# Side-chain swaps in a minibinder against an archaeal metallopeptidase domain

The target was a metallopeptidase domain-containing protein from Archaea.

Target sequence: MKMINTSDLSELNQNIIETFEEVKKVVAKNEHRSRAGLMLGLQEIGASLDGFIGAYYPVASNIIIVNKTPLRRILETDKALLKPYIFHVLLHEYIHALGFLDEETTGQKTYEISKQQFGEHHIITQLSTDIRKFFPNLVYPIHGWVPQKNVPSIELVKGFDFSSTNSYIT

Starting minibinder: MLKKIEEELELKDSDGKILEGVRVIFVWFDDGTVKIDAKLKNGKLSLKIKRKNSKPPKYPFLFTGQVLAEVAKLLEKEKKEEQ

Predicted complex (target, then binder):
């Protein structure tokens, strides 16, 4: 397992920002819905077999929170999974942010949108169907290296949701 | 009362600089009520959140995120009012 270099981490925020713009375009195309004014927070939540949380959207908020721990694991194991994974978790949470609070409904919409846009066999669609297949790249083994935990924190990401500020949609 | 948790939380900017420190008390009750009392360490602002019919969550960090999201909203509003 490779250790993450500084360049990979510094590019992570830009990857998330750019991928979210793609998510918004795909959702607008498929659902004719959009939302502005979203913030992004990053949080080290951990990543284990028993309680995997990739991201979440606090009800009635204006922030999507992405778990940074699986992103670190992806960078250590298979960087090619990074963008598909980010797309999947942002899509799922953005659907929540559009007002779909039920997990079953949100999961179904995530799958349907992914399948429509990318096809049944695409990695993004497969993440929507059975994320556990990707756990070797998303979670740490019981005896694996674990980041040192300090005060629980959320890191805000500057520049998130930038297309909503520049009226692109007519 | 079923459970009480006290935590210290931090809201950071993209450079890792601490924007606000927050002290939070979570209290779960037998009737499914969850009360959250969050105070900024500078003492200027406090939040009280009440939920009903909630079970103690498997992942208390989800309420942590909700608290910090609300703090972020309040800080953004405060900044605009100062301008």
């Amino acid at each position: 397992m490779k250790m993450i270099n500084t360049s990979d981490l510094s590019e992570l925020n830009q990857n998330i920002i750019e991928t979210f713009e793609e998510v918004k375009k795909v959702v607008a195309k498929n659902e004719h819905r959009s939302r502005a004014g979203l913030m992004l927070g990053l949080q080290e939540i951990g990543a284990s077999l028993d309680g995997f949380i990739g991201a979440y959207y606090p009800v009635a908020s204006n922030i999507i929170i992405v778990n940074k721990t699986p992103l670190r694991r992806i960078l250590e194991t298979d960087k090619a999974l990074l963008k598909p994974y980010i797309f999947h978790v942002l899509l799922h949470e953005y659907i929540h942010a559009l007002g779909f609070l039920d997990e079953e409904t949100t999961g179904q919409k995530t799958y349907e949108i992914s399948k429509q846009q990318f096809g049944e066999h695409h990695i993004i669609t497969q993440l929507s169907t059975d994320i556990r297949k990707f756990f070797p790249n998303l979670v740490y083994p019981i005896h694996g290296w674990v980041p040192q935990k300090n005060v629980p924190s959320i890191e805000l990401v500057k520049g998130f949701d930038f297309s909503s500020t520049n009226s692109y949609i007519t | 009362m079923l459970k009480k948790i006290e935590e210290e939380l931090e809201l950071k900017d993209s450079d890792g600089k601490i924007l606000e420190g927050v002290r939070v008390i979570f209290v779960w009750f037998d009737d499914g009520t969850v009360k959250i009392d969050a105070k900024l360490k500078n003492g200027k602002l406090s939040l009280k959140i009440k939920r009903k019919n909630s079970k103690p969550p498997k992942y208390p960090f989800l309420f942590t995120g909700q608290v910090l999201a609300e703090v972020a909203k309040l800080l953004e509003k405060e900044k605009k009012e100062e301008q």

Nothing here was measured at the bench: every structure and every outcome is a computed prediction.

## 1. Q66L

Q66L gave a better predicted binder. Position 66 lies in the binder's helix, where glutamine and leucine both rested against the target's P58. Nearby, the binder's T64 picked up a contact with target I154. A proline ring offers a nonpolar surface, so leucine probably suited it better than a polar amide did. This mutant became the baseline.

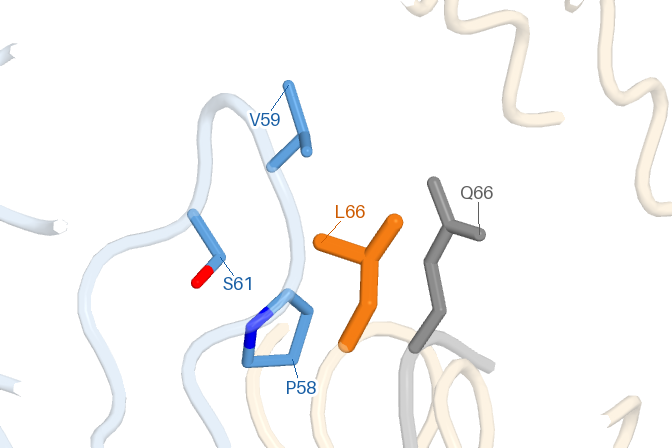
Q66L beside target P58, V59 and S61, with the old side chain in gray, the new one in orange and target residues in blue. The close-ups each come from a single predicted structure, whose polar contacts are dashed; only those that persist from model to model count as bonds in the text.

## 2. E8I and T64K

After E8I and T64K, the modelled interface was plausibly far less stable, and the binder could not be placed with confidence. In the baseline, E8 on the binder's first strand only grazed target V151 and P152, while T64 in the helix sat against target I154. A long, charged lysine may have fitted poorly beside that isoleucine, but the swaps came together, so neither can take the blame alone. Both were dropped.

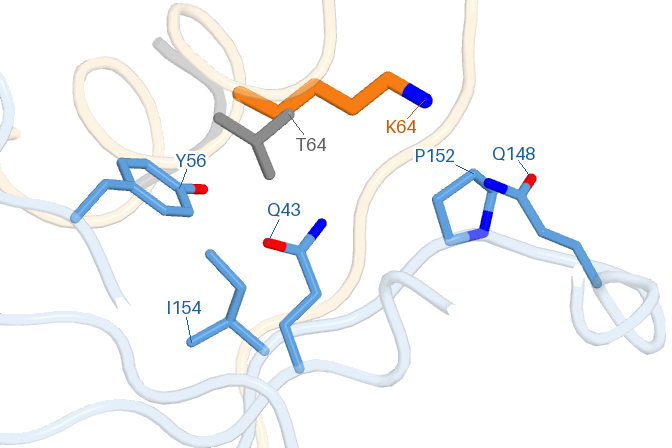
T64K with target Q43, Y56, Q148, P152 and I154.

## 3. P56I

The computed result for P56I was weaker binding. Neither proline nor isoleucine at this binder loop position kept steady contact with the target. The losses appeared in the helix: T64 left target I154, L66 left target P58, and G65 lost its backbone hydrogen bond to target Y56. Proline restricts the backbone, so replacing it may have altered how the loop positioned the helix. The baseline stayed as it was.

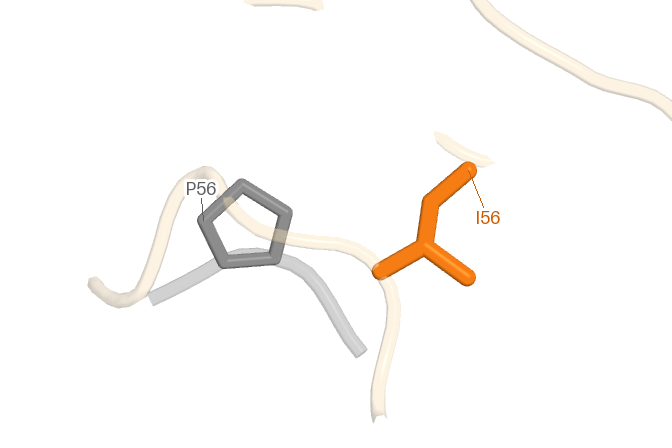
P56I, with the old binder laid onto the new pose and no target residue close enough to draw.

## 4. P56I and A69G

P56I with A69G made a better binder in the prediction. The loop residue again had no lasting contact. In the helix, A69 had leaned on target I63, whereas glycine only brushed M39, N62 and I63. The binder's L68 gained a contact with target S153, and A72 gained one with L156. Meanwhile, binder E10 lost target S153, and binder Y59 lost I53.

Since P56I alone had done harm, the gain points to A69G, at least alongside I56. Glycine usually costs a helix some stability, but removing a methyl group may have let this one settle more closely against the target. Both swaps entered the baseline.

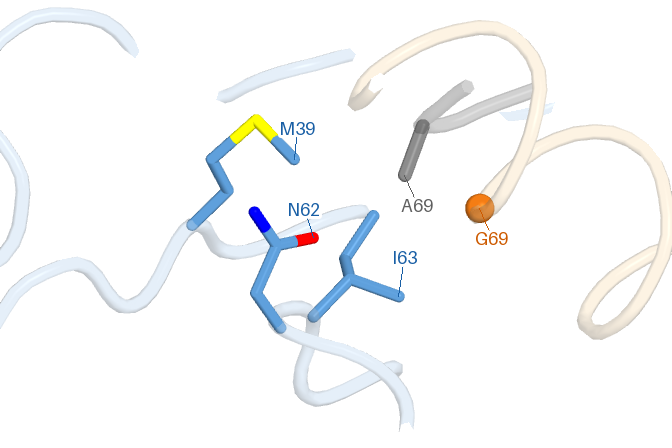
A69G with target M39, N62 and I63.

## 5. L68E and K73Y

With L68E and K73Y, the predicted interface was plausibly much less stable, and no reliable bound arrangement emerged. Both positions are in the binder's helix, where L68 had covered target S153 and I154, and K73 had touched target N62. Burying a glutamate's charge against isoleucine is a likely cost, although the bulky tyrosine could also have contributed. Neither swap was kept.

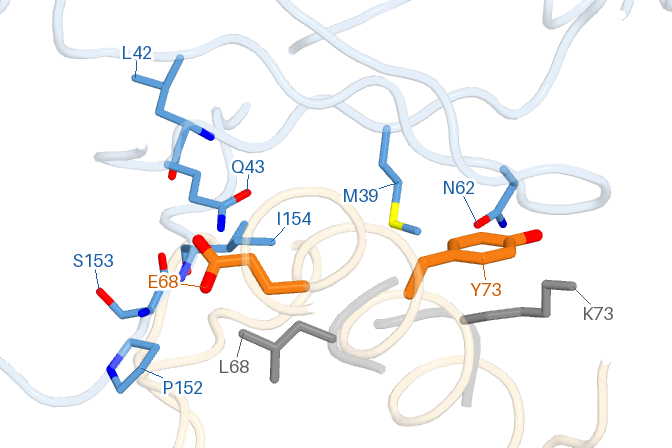
L68E and K73Y laid onto the earlier design's pose, with target residues including M39, N62, S153 and I154.

## 6. D13Y and L62W

For D13Y with L62W, binding was computed to be weaker. The binder's loop residue D13 had only skimmed target E155 and L156, while tyrosine lay against L156 and K158. In the helix, tryptophan kept leucine's contact with target Y56 and also reached P58 and V59. On the first strand, E10 traded target V151 for S153, and K12 lost S153.

Both larger rings touched more of the target, to no overall benefit. They may have disturbed the strand's fit, but their effects cannot be separated. The mutant was set aside.

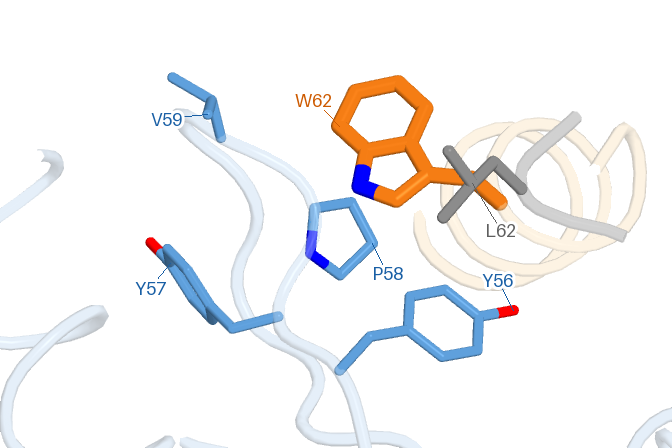
L62W with target Y56, Y57, P58 and V59.

## 7. L62Q

L62Q produced a far better predicted binder. Glutamine lay against target Y56, just as leucine had, and the new contacts formed elsewhere. R51, on the binder's fourth strand, made hydrogen bonds to the backbone of target V59 and A60, and the binder's loop residue K55 met V59.

Position 62 may be partly exposed to water, which would suit a flexible, polar side chain better than leucine or tryptophan. How that brought R51 and K55 into play is unclear. L62Q joined the baseline.

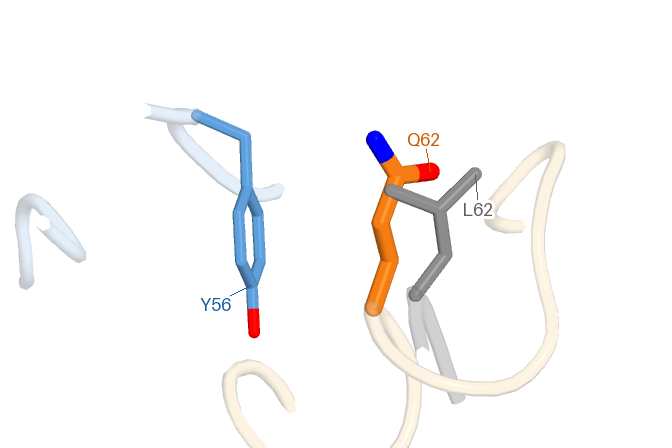
L62Q next to target Y56.

## 8. L9I and F61E

The modelled interface after L9I and F61E was plausibly far less stable, with no convincing placement of the binder. L9, on the first strand, had touched target P152. F61, in the helix, had nestled among target I45, I53 and Y56, with backbone hydrogen bonds to Q43 and Y56. That nonpolar cluster suits an aromatic ring and would offer little to a carboxylate. F61E is therefore the likelier culprit, though this pair could not clear L9I. Both were discarded.

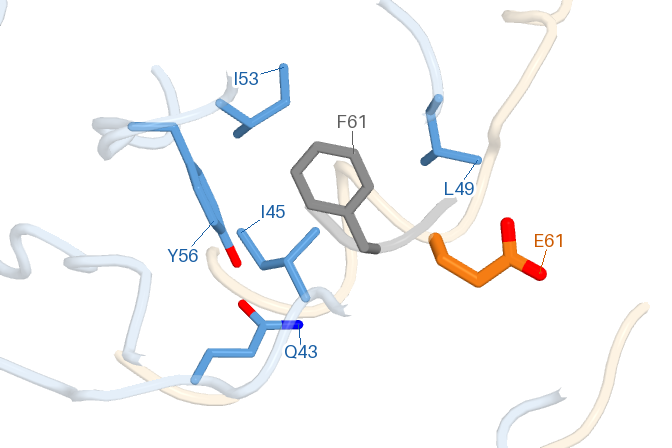
F61E laid onto the earlier design's pose, with target Q43, I45, L49, I53 and Y56.

## 9. E70H

E70H was computed to bind much more weakly. The helix glutamate had made only glancing contact with target A60 and S61, and histidine just grazed A60. However, the binder's R51 lost its hydrogen bonds to target V59 and A60, and T64 lost a contact it had by then with target S153. Perhaps the negative charge of E70 had helped hold the positive R51 in position. The baseline kept its glutamate.

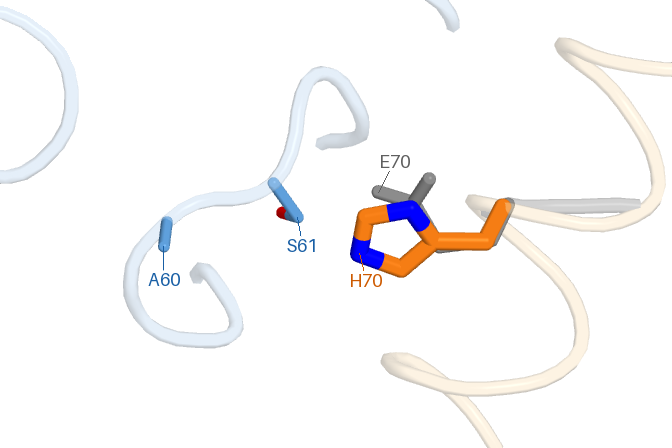
E70H near target A60 and S61.

## 10. G65H

G65H made a far worse predicted binder, for which no trustworthy complex was found. G65 in the binder's helix had formed a backbone hydrogen bond to target Y56. With the main chain that close to the target, there was probably no room for a histidine ring. Glycine stayed.

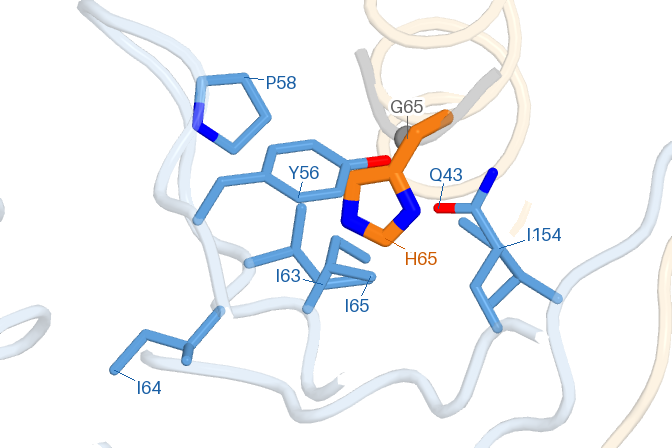
G65H laid onto the earlier design's pose, with target residues including Y56, P58, I63, I65 and I154.

## 11. K80Y

After K80Y, the predicted interface was plausibly less stable. K80, near the end of the binder's helix, had donated a hydrogen bond to target Y168. Tyrosine found no steady partner, and binder T64 slipped away from target S153. Lysine's flexible chain could presumably put a donor where a rigid ring could not. The swap was not carried forward.

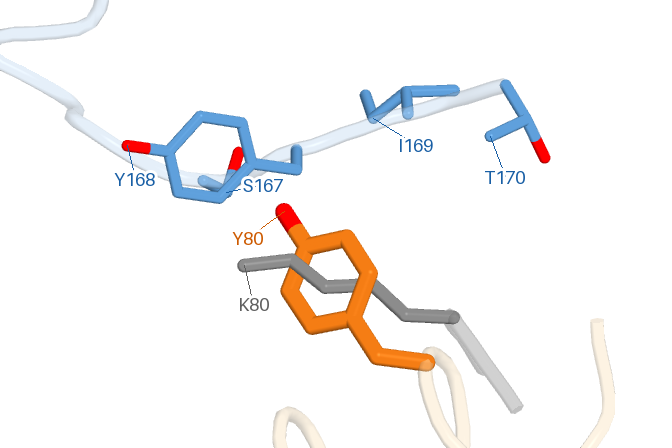
K80Y with target S167, Y168, I169 and T170.

## 12. G65A

Computed binding for G65A was far weaker, and the binder's position on the target became uncertain. Alanine adds only a methyl group to the residue whose backbone had bonded to target Y56. Together with the histidine result, this suggests that the helix approached too closely here to accept even a small side chain. The baseline was unchanged.

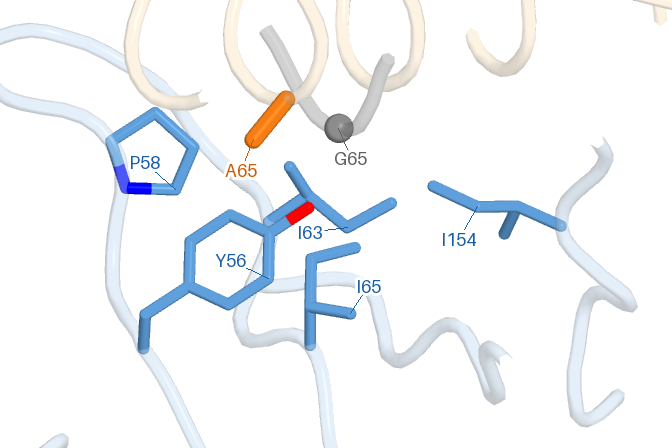
G65A laid onto the earlier design's pose, with target Y56, P58, I63, I65 and I154.

## 13. Y59I

Y59I was predicted to be a much worse binder and gave no dependable bound structure. This binder loop tyrosine had touched target I53 in the starting design but had no steady contact in the baseline, so the contacts do not explain the result. The ring may have supported the loop leading into the helix. Tyrosine was retained.

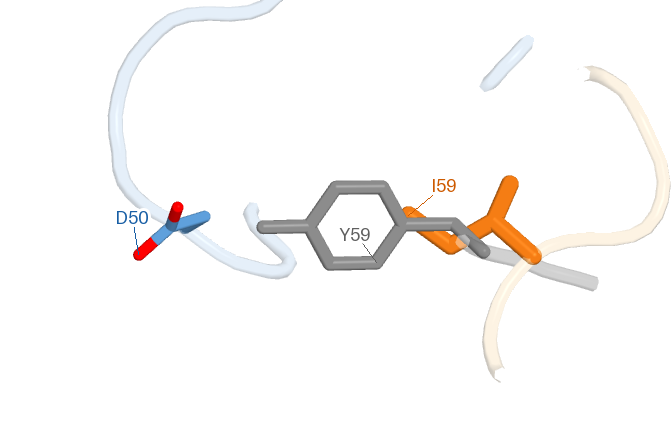
Y59I laid onto the earlier design's pose, with target D50.

## 14. K55R

With K55R, the modelled interface was plausibly less stable. Lysine and arginine both reached from the binder's loop to target V59. Binder K73 gained a contact with target N62, but R51 lost its hydrogen bond to target A60, and T64 lost target S153. The charge was the same, so arginine's broader tip may have nudged its surroundings out of place. Lysine remained in the baseline.

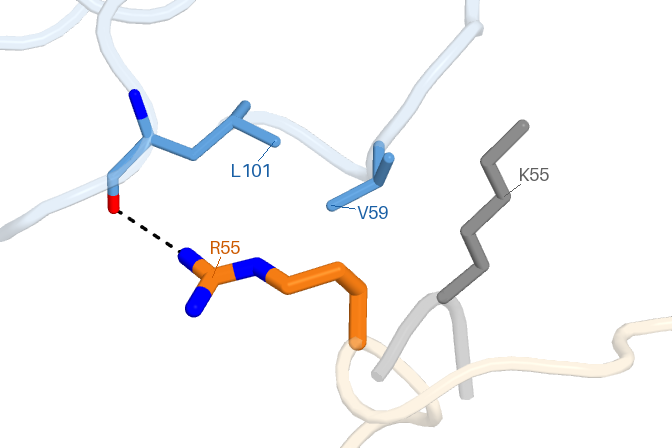
K55R with target V59 and L101.

## 15. E10D

The computation for E10D gave far weaker binding. Aspartate preserved the backbone hydrogen bonds from this position in the binder's first strand to target P152 and I154, but lost glutamate's contact with V151. The binder shifted on the target, and its T64 parted from target S153. Aspartate is one methylene shorter, which suggests that reach mattered here and charge alone was not enough. The swap was rejected.

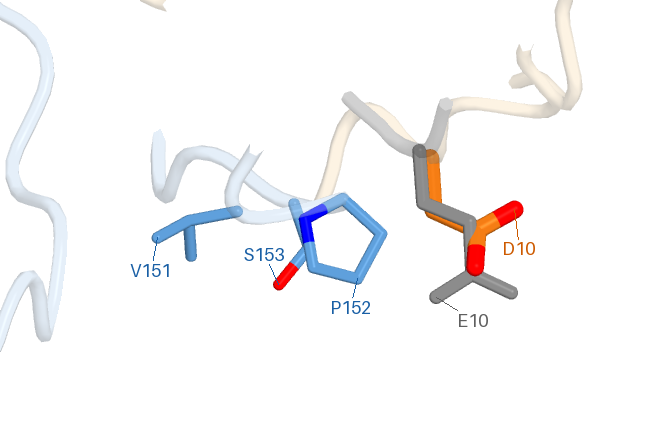
E10D alongside target V151, P152 and S153.

## 16. K79A

K79A yielded a far worse predicted binder, with no well-defined way of sitting on the target. K79, late in the binder's helix, had made no persistent target contact, so no lost interaction accounts for the drop. An effect on overall charge or on the binder's own fold is possible. The swap was left out.

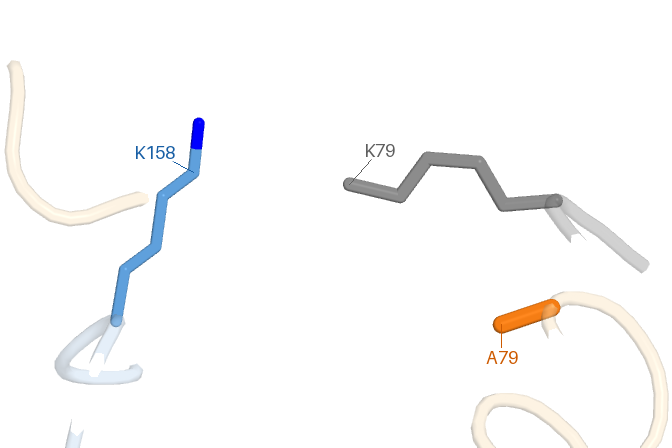
K79A with target K158.

## The best design and what this target wants

The best design was mutant 7, which carried P56I, L62Q, Q66L and A69G. It was predicted to bind far better than the starting design, with a confidently modelled interface.

Final sequence: MLKKIEEELELKDSDGKILEGVRVIFVWFDDGTVKIDAKLKNGKLSLKIKRKNSKIPKYPFQFTGLVLGEVAKLLEKEKKEEQ

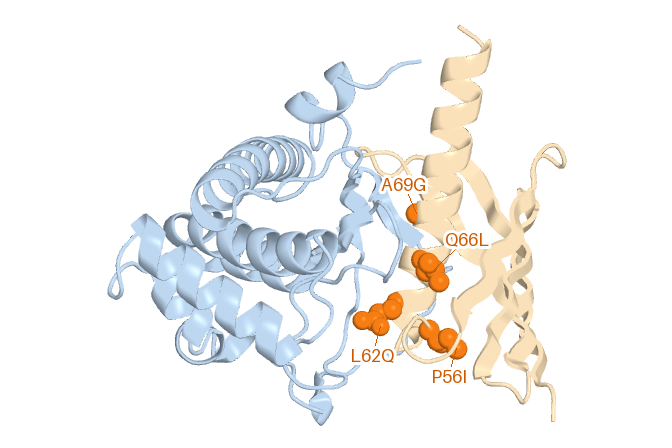
The whole final complex, with the target in pale blue, the binder in pale orange and the side chains that differ from the start as orange spheres.

The predictions favored a binder that paired a strand with target residues P152 to L156, through the backbones of its E10, K12 and S14. Side chains added to that pairing: binder L9 and L11 met target P152 and L156, and glutamate at position 10 reached V151 where aspartate fell short.

Along the helix, the favored design matched nonpolar surfaces. It placed an aromatic F61 against target I45, I53 and Y56, a leucine at 66 against P58, uncharged T64 and L68 against I154, and a small A72 against M39 and L156. Glycine was strongly preferred at binder position 65, and did better than alanine at 69 when I56 was present.

Around that core, the predictions favored polar binder residues: glutamine at 62, R51 bonding to the backbone of target V59 and A60, K55 beside V59, and K80 bonding to target Y168.

They argued against any added bulk at 65 and, less firmly because those swaps came in pairs, against charges at 61, 64 and 68 or large rings at 13 and 62. They also favored leaving binder Y59, E70 and K79 alone: each had little or no contact with the target, yet the swap tried at each sharply weakened predicted binding.